The target was an archaeal transcriptional regulator of the ArsR family.

Target sequence: MDGEELVQLLTDEYGAKILVATYRSPKSALELSQKLGIPIAACYRRIHALENVGLLECVGVERGLKGKKIKLYKSKIKQVMIYFERGNMRVKLVYENGEIKNIVYPRGQANV

Starting nanobody, numbered sequentially rather than by an antibody scheme: EVQLVESGGGLVQAGGSLRLSCVASGIIFDDDWLAWYRQPPGNERDWVATIMDGKTYYADSVKGRFTVSRDNAKNTLYLQMNSLEPEDTATYYCWDRDNRIWGQGTLVTVSS

This is the structural model for those sequences.
């Protein structure tokens, strides 16, 4: 997992909101768009990015209108802690399975 | 009247097993998106497991220990809980997402 990519994704306005909203219960992209006020296309892009880095997972499908299958997503992360410490950035990830990762970066890029 | 009724909860020692049942009346589960949630004392309701289209999904905290299944002939959803831990103590709820209906809950207490 690239530390710069992870920090960008976790500090993204939409990405962080999606992780928070899917923490206790799975939700569809449409539910997230409506509840969070995020454009549906932006929701899908963040969902894909979060899945790719292993922070979000599809945990079921429901039937939509006309037999359409709609994916439901759940956060795999129990806690995310971001620290600014003596000019460095540190991210602590606590996964639902209890695994803990600490990722420390030199100066992060301003690009998020 | 439409009801989901959970049963099978109780007191069990750590390392033990329990099997929960959820029986529907007034509706037929059919291919519905069915789930178990749990509410630990003093906390919010958390997703545990889902079954839909013969596929099963689990929260990471219970993966490998819990098994969700269904018996459509009996209109019943099951949760087999093995290797129980004190952290599994909660009121367990049955959820039918397609019909948007909750069961009344069954209390599971795991003692150390």
């Amino acid at each position: 997992m690239d530390g710069e990519e992870l920090v960008q994704l976790l500090t993204d306005e939409y990405g962080a909101k999606i992780l928070v909203a899917t923490y206790r219960s799975p939700k569809s992209a449409l539910e997230l768009s409506q509840k969070l006020g995020i454009p549906i296309a932006a929701c899908y892009r963040r969902i894909h990015a979060l899945e790719n880095v292993g922070l979000l997972e599809c945990v079921g499908v429901e039937r939509g209108l006309k037999g359409k299958k709609i994916k439901l997503y759940k956060s795999k992360i129990k806690q995310v802690m971001i620290y600014f410490e003596r000019g460095n950035m540190r991210v602590k990830l606590v996964y639902e399975n209890g695994e803990i990762k600490n990722i420390v970066y030199p100066r992060g890029q301003a690009n998020v | 009247e439409v009801q989901l009724v959970e049963s099978g909860g109780g007191l069990v020692q750590a390392g033990g097993s329990l099997r929960l049942s959820c029986v529907a009346s007034g509706i037929i589960f059919d291919d519905d998106w069915l789930a178990w949630y749990r509410q630990p004392p003093g906390n919010e309701r958390d997703w545990v497991a889902t079954i839909m289209d013969g596929k099963t999904y689990y929260a990471d905290s219970v993966k490998g220990r819990f098994t969700v299944s269904r018996d459509n002939a009996k209109n019943t959803l099951y949760l087999q809980m093995n290797s129980l831990e004190p952290e599994d103590t909660a009121t367990y709820y049955c959820w039918d997402r397609d019909n948007r209906i909750w069961g009344q809950g069954t209390l599971v207490t795991v003692s150390s």

All structures and binding effects described here were computed, not measured.

## Variant 1: positions 33 and 97

Changing the binder's tryptophan 33 to alanine and arginine 97 to leucine lowered predicted affinity. Trp33, in CDR1, had hydrogen-bonded to the backbone of the target's Val61 and lain against its Glu62 and Leu72. Arg97, in CDR3, had touched the same Glu62 and Leu72 and formed salt bridges with target Glu31 and Glu62. With both ring and charge gone, no reliable pose emerged, and the starting sequence remained the working design.

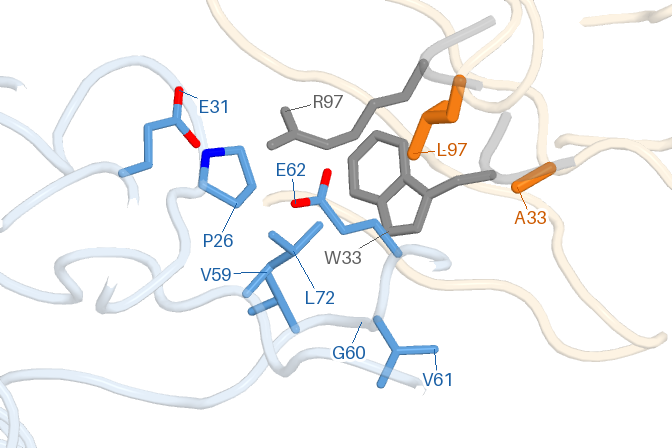
Substitutions to Ala33 and Leu97 near target Glu31, Val61, Glu62 and Leu72, with old side chains gray, new ones orange and target residues blue. Only one of the repeated predictions is pictured each time, with dashes for its possible hydrogen bonds; some don't hold up in repeat predictions, and the text doesn't count them.

## Variant 2: positions 31 and 53

Computed binding went down with aspartate 31 to tyrosine and aspartate 53 to serine. Asp31, in CDR1, had made a backbone hydrogen bond to the target's Arg63, while Asp53, in CDR2, had paired with its Lys69. Serine cannot supply that charge, which may help explain why the variant could not be placed with confidence.

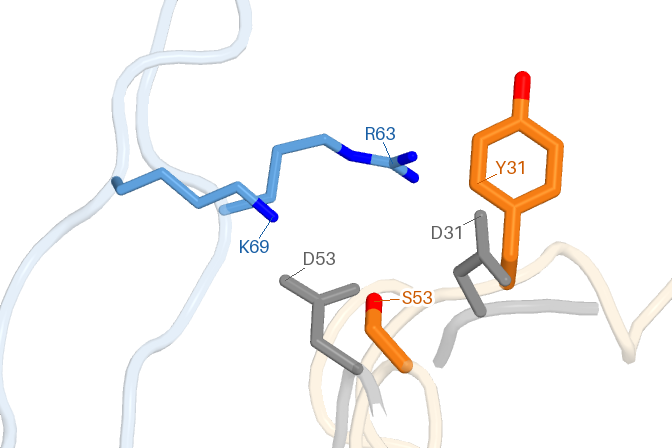
Substitutions to Tyr31 and Ser53, with target Arg63 and Lys69.

## Variant 3: positions 31 and 98

Aspartate 31 to serine, together with aspartate 98 to glutamate, made the modelled interface deteriorate. Both aspartates had engaged the target's Arg63, Asp98 through a salt bridge from CDR3. Glutamate keeps the charge and serine can keep a backbone bond, so the contacts do not readily explain the uncertain pose that resulted.

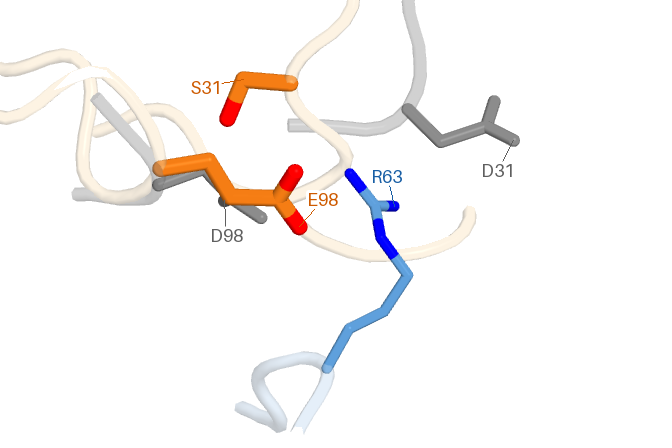
Substitutions to Ser31 and Glu98, laid onto the earlier pose beside target Arg63.

## Variant 4: positions 53 and 97

Predicted affinity fell when aspartate 53 became tyrosine and arginine 97 became histidine. Neither tyrosine nor the mostly neutral histidine could be expected to maintain the salt bridges to target Lys69, Glu31 and Glu62. No dependable binding mode was found.

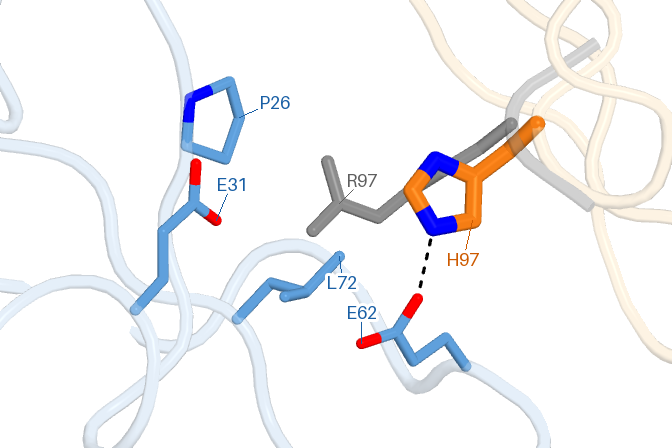
Substitution to His97, with target Glu31, Glu62 and Leu72.

## Variant 5: positions 31 and 97

With aspartate 31 to tryptophan and arginine 97 to tyrosine, computed binding dropped. Large rings replaced charged groups near the target's Arg63 and its glutamates, and the pose became uncertain. Tyrosine might cover target Leu72, but it offers those glutamates no countercharge.

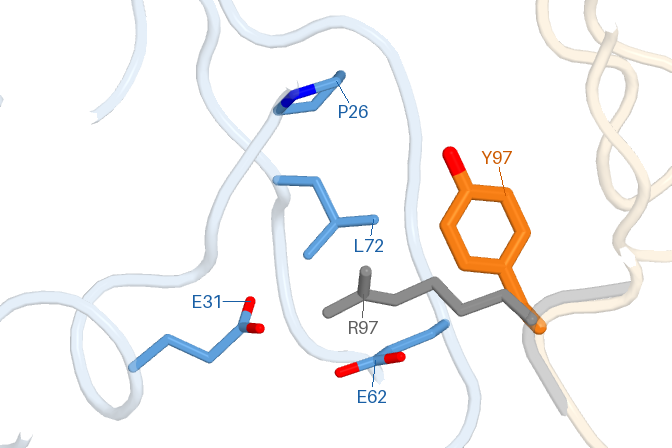
Substitution to Tyr97, laid onto the earlier pose near target Glu31, Glu62 and Leu72.

## Variant 6: positions 31 and 32

The modelled interface deteriorated after aspartate 31 was changed to glutamate and aspartate 32 to arginine. Asp32, in CDR1, had formed a salt bridge with the target's Arg63. Reversing its charge plausibly brought repulsion, though the complex was too uncertain to show it.

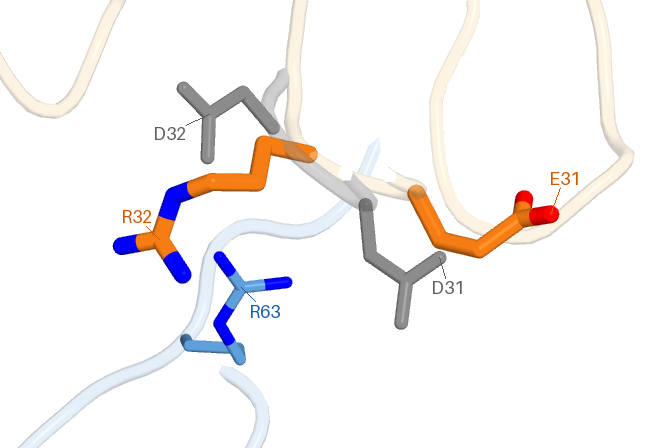
Substitutions to Glu31 and Arg32, laid onto the earlier pose beside target Arg63.

## Variant 7: positions 31 and 57

Aspartate 31 to proline and tyrosine 57 to lysine reduced predicted affinity. Tyr57, in CDR2, had rested on Val59 and Gly60 of a target strand. Lysine lacks its flat face, and proline restricts the backbone that had bonded to target Arg63. Either might account for the absence of a convincing pose.

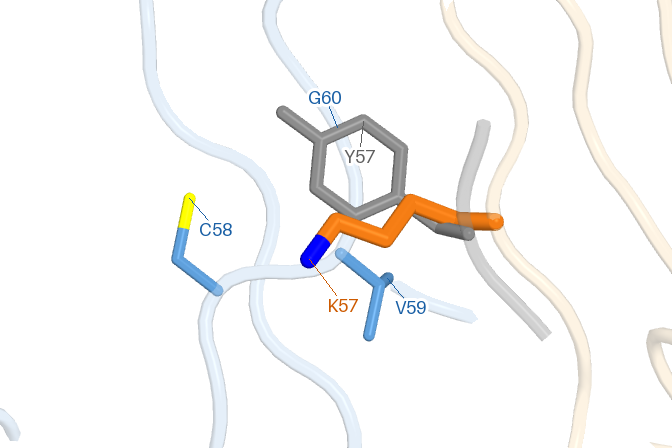
Substitution to Lys57, with target Cys58, Val59 and Gly60.

## Variant 8: positions 50 and 57

Computed binding declined with threonine 50 to valine and tyrosine 57 to valine. Thr50, in CDR2, had only grazed the target's Val59, which Tyr57 covered along with Gly60. The substitutions removed a hydroxyl and a ring from this patch, and the binder no longer settled into a clear position.

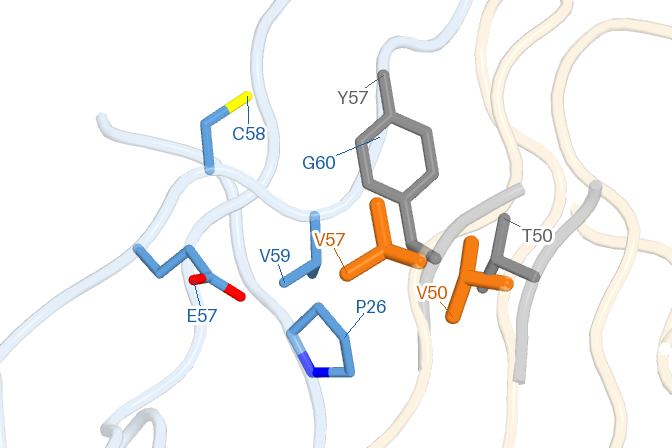
Substitutions to Val50 and Val57, laid onto the earlier pose near target Val59 and Gly60.

## Variant 9: positions 31 and 53

Replacing aspartate 31 with proline and aspartate 53 with asparagine lowered predicted affinity. Asparagine keeps aspartate's shape but not its charge for target Lys69. The unreliable pose hinted that this charge mattered, although Pro31 could equally have been responsible.

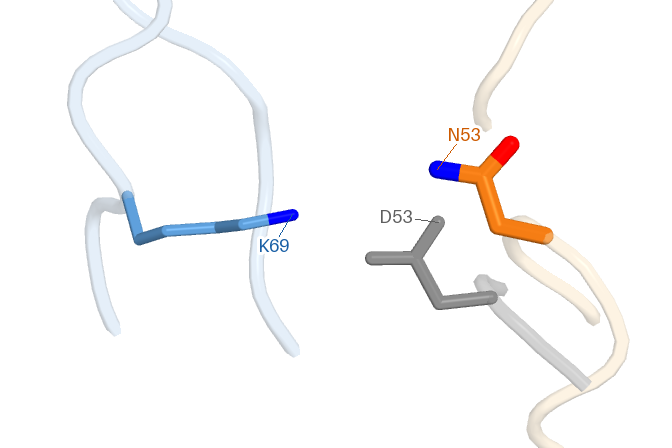
Substitution to Asn53, with target Lys69.

## Variant 10: positions 32 and 57

Aspartate 32 to serine and tyrosine 57 to histidine left computed binding about the same. Ser32 gave up the salt bridge to target Arg63 and found no lasting partner. His57 still lay on target Val59 and Gly60 and added a hydrogen bond to the Val59 backbone. Either loss and gain balanced, or neither mattered much. The working design was unchanged.

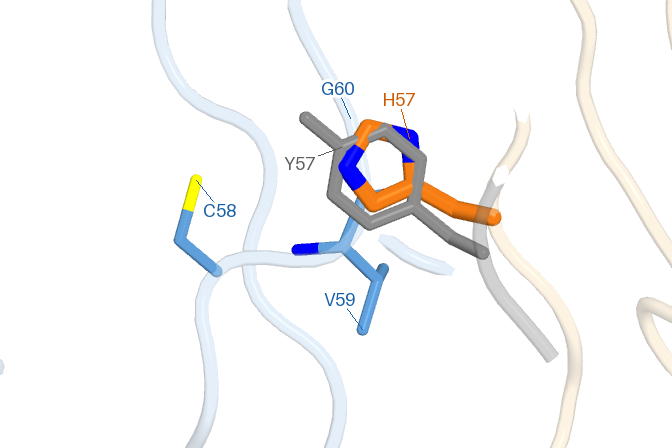
Substitution to His57, with target Cys58, Val59 and Gly60.

## Variant 11: positions 52 and 57

Predicted affinity rose with methionine 52 to serine and tyrosine 57 to tryptophan. Met52, in CDR2, had leaned on the target's Val61 and Glu62, whereas Ser52 hydrogen-bonded to the Val61 backbone. Trp57 kept the contact with target Val59 and Gly60 using a broader ring. An exposed strand can suit both a small hydroxyl and a flat aromatic face, but their contributions were not separated. This variant became the working design.

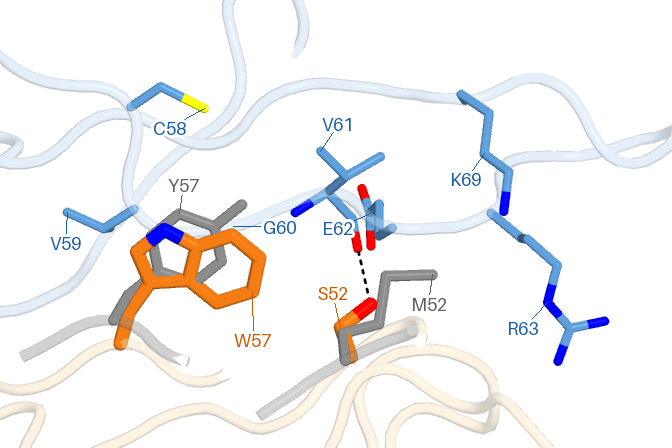
Substitutions to Ser52 and Trp57, along target Val59, Gly60, Val61 and Glu62.

## Variant 12: positions 32 and 50

Aspartate 32 to tryptophan and threonine 50 to phenylalanine sent computed binding down. In the working design, Asp32 now had no persistent contact and Thr50 merely brushed target Val59. With so little to lose directly, crowding by the new rings is a possible reason that no trustworthy pose appeared.

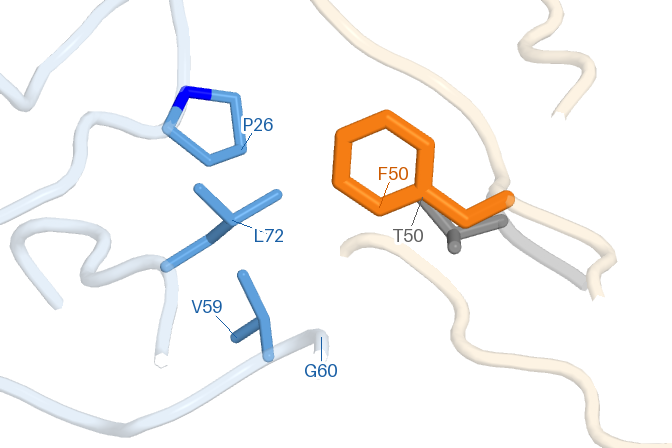
Substitution to Phe50, with target Pro26, Val59, Gly60 and Leu72.

## Variant 13: positions 57 and 98

The modelled interface held roughly steady with tryptophan 57 to aspartate and aspartate 98 to glutamine. Asp57 still touched the target's Val59 but no longer its Gly60. Gln98 lay against target Arg63, where Asp98 had lacked a stable contact in this background, and binder Trp33 gained contact with target Pro26. A ring at 57 thus seemed dispensable, perhaps through compensation. Neither substitution was kept.

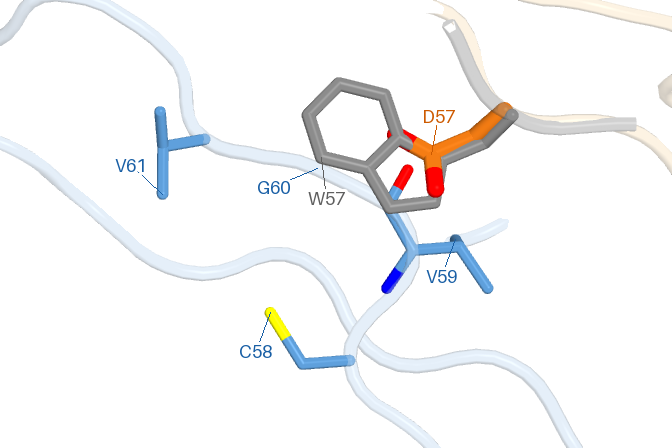
Substitution to Asp57, with target Val59, Gly60 and Val61.

## Variant 14: positions 33 and 54

Tryptophan 33 to tyrosine, with glycine 54 to aspartate, raised predicted affinity sharply. Tyr33 lost the hydrogen bond to the target's Val61 backbone but lay across Gly60, Val61, Glu62 and Leu72, suggesting that the smaller ring fitted the strand surface better. Position 54, in CDR2, made no regular contact before or after, although an indirect effect on the loop remained possible. Both substitutions entered the working design.

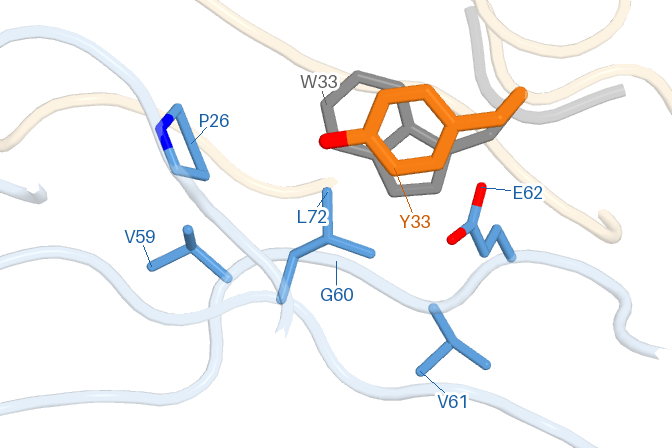
Substitution to Tyr33, with target Gly60, Val61, Glu62 and Leu72.

## Variant 15: positions 31 and 52

Computed binding fell steeply with aspartate 31 to glutamate and serine 52 to glycine. The binder's new Glu31 made a salt bridge and a backbone hydrogen bond with target Arg63, which Asp31 had by now only skimmed. However, Gly52 lost the bond to the target's Val61 backbone, and Tyr33 lost contact with target Gly60 and Leu72. The strand contacts apparently outweighed an added charge pair.

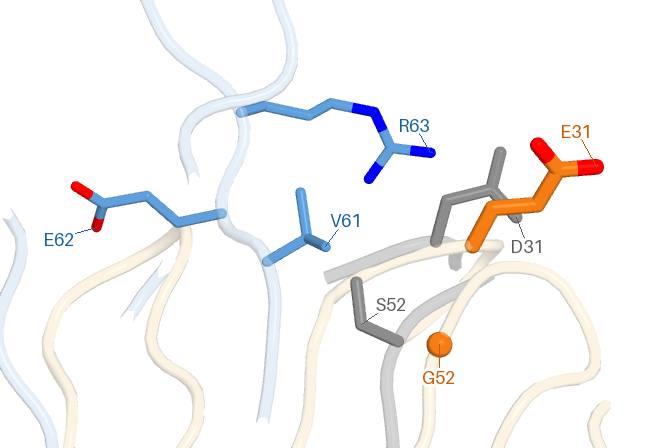
Substitutions to Glu31 and Gly52, with target Val61, Glu62 and Arg63.

## Variant 16: positions 31 and 97

Changing aspartate 31 to serine and arginine 97 to tyrosine caused a large fall in predicted affinity. Asp31 had little contact to surrender, whereas Arg97 had still bridged to the target's Glu31 and Glu62 and touched its Leu72. As in every variant lacking this arginine, the pose was unresolved, making its loss the likelier cause.

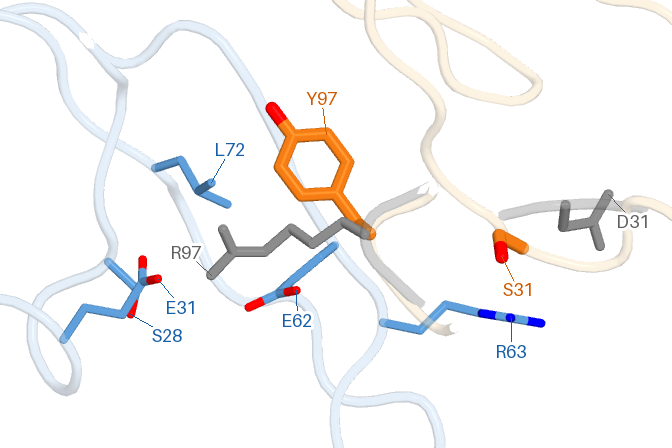
Substitutions to Ser31 and Tyr97, laid onto the earlier pose near target Glu31, Glu62, Arg63 and Leu72.

## Variant 17: positions 33 and 50

The modelled interface deteriorated greatly with tyrosine 33 to histidine and threonine 50 to aspartate. Histidine offered a smaller, more polar ring to the target surface that Tyr33 had covered, and aspartate put a charge near the nonpolar target Val59. Both were plausible liabilities, but no firm pose was available to distinguish them.

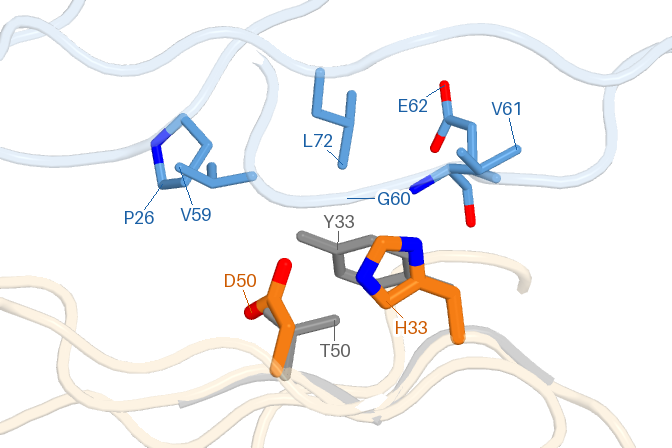
Substitutions to His33 and Asp50, with target Val59, Gly60, Val61 and Leu72.

## Variant 18: positions 33 and 53

Tyrosine 33 to asparagine and aspartate 53 to threonine brought computed binding down. Asn33 touched the target's Val61 and hydrogen-bonded to its backbone, but left Gly60, Glu62 and Leu72 untouched. Thr53 lost the salt bridge to target Lys69, and Trp57 lost a contact with Val61. The new hydrogen bond evidently did not repay these losses.

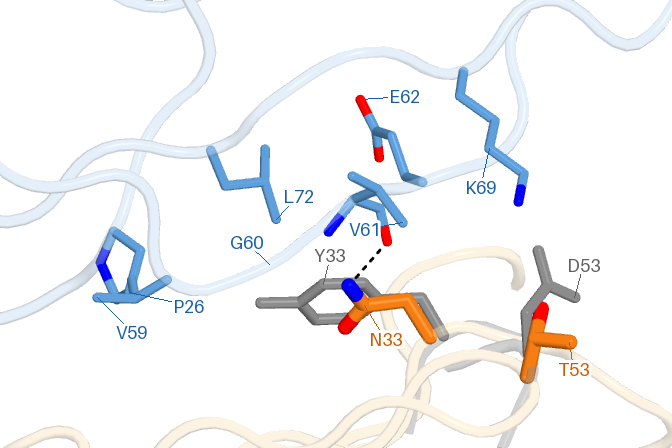
Substitutions to Asn33 and Thr53, with target Val61, Glu62, Lys69 and Leu72.

## Variant 19: positions 31 and 32

Predicted affinity went up when aspartate 31 and aspartate 32 both became phenylalanine. Phe31 had no sustained target contact. Asp32 had been paired with target Arg63 in the working design, and Phe32 instead rested against Val61, Glu62 and Arg63. Binder Asp53 gained packing against target Lys69, while Asp98 lost a salt bridge to Arg63. Broader coverage of the strand may have outweighed the lost charge pairs, and both substitutions were kept.

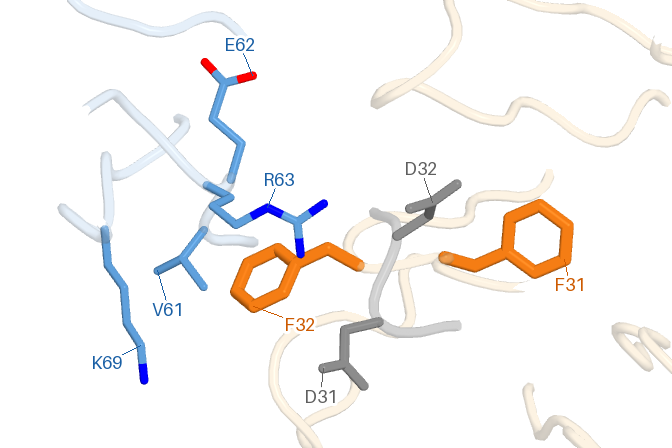
Substitutions to Phe31 and Phe32, with target Val61, Glu62, Arg63 and Lys69.

## The design and its target

Variant 19 was the best overall, with a confidently modelled interface and far higher predicted affinity than the start. It carried Phe31, Phe32, Tyr33, Ser52, Asp54 and Trp57.

Final sequence: EVQLVESGGGLVQAGGSLRLSCVASGIIFDFFYLAWYRQPPGNERDWVATISDDKTWYADSVKGRFTVSRDNAKNTLYLQMNSLEPEDTATYYCWDRDNRIWGQGTLVTVSS

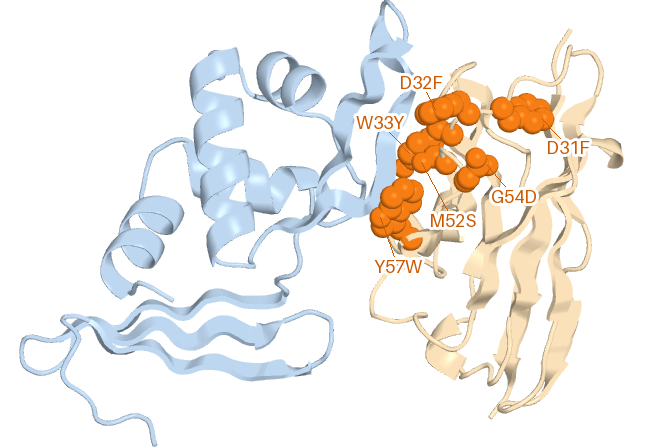
The final complex, with the target pale blue, the binder pale orange and side chains that differ from the start as orange spheres.

The predictions favored covering the target strand from Val59 to Arg63 with aromatic side chains: phenylalanine at binder position 32, tyrosine at 33 and, less strictly, tryptophan at 57. They also favored a small hydroxyl at 52 for the target's Val61 backbone. Around these, the preferred charges were Asp53 for target Lys69 and Arg97 for target Glu31 and Glu62. Pairing with target Arg63 seemed more flexible, and binder Asp30 supplied it in the end.

The framework also carried contacts, though it was never varied. Binder Tyr37, Glu44, Asp46 and Trp47 held the target loop from Arg24 to Pro26, and Asp60 rested on target Glu96 and Asn97.

Because substitutions always came in pairs, these preferences remain inferences. The predictions argued against removing the charge at 53 or 97, replacing Thr50, putting alanine or a small polar residue at 33, using glycine at 52, or placing arginine at 32 beside the target's Arg63.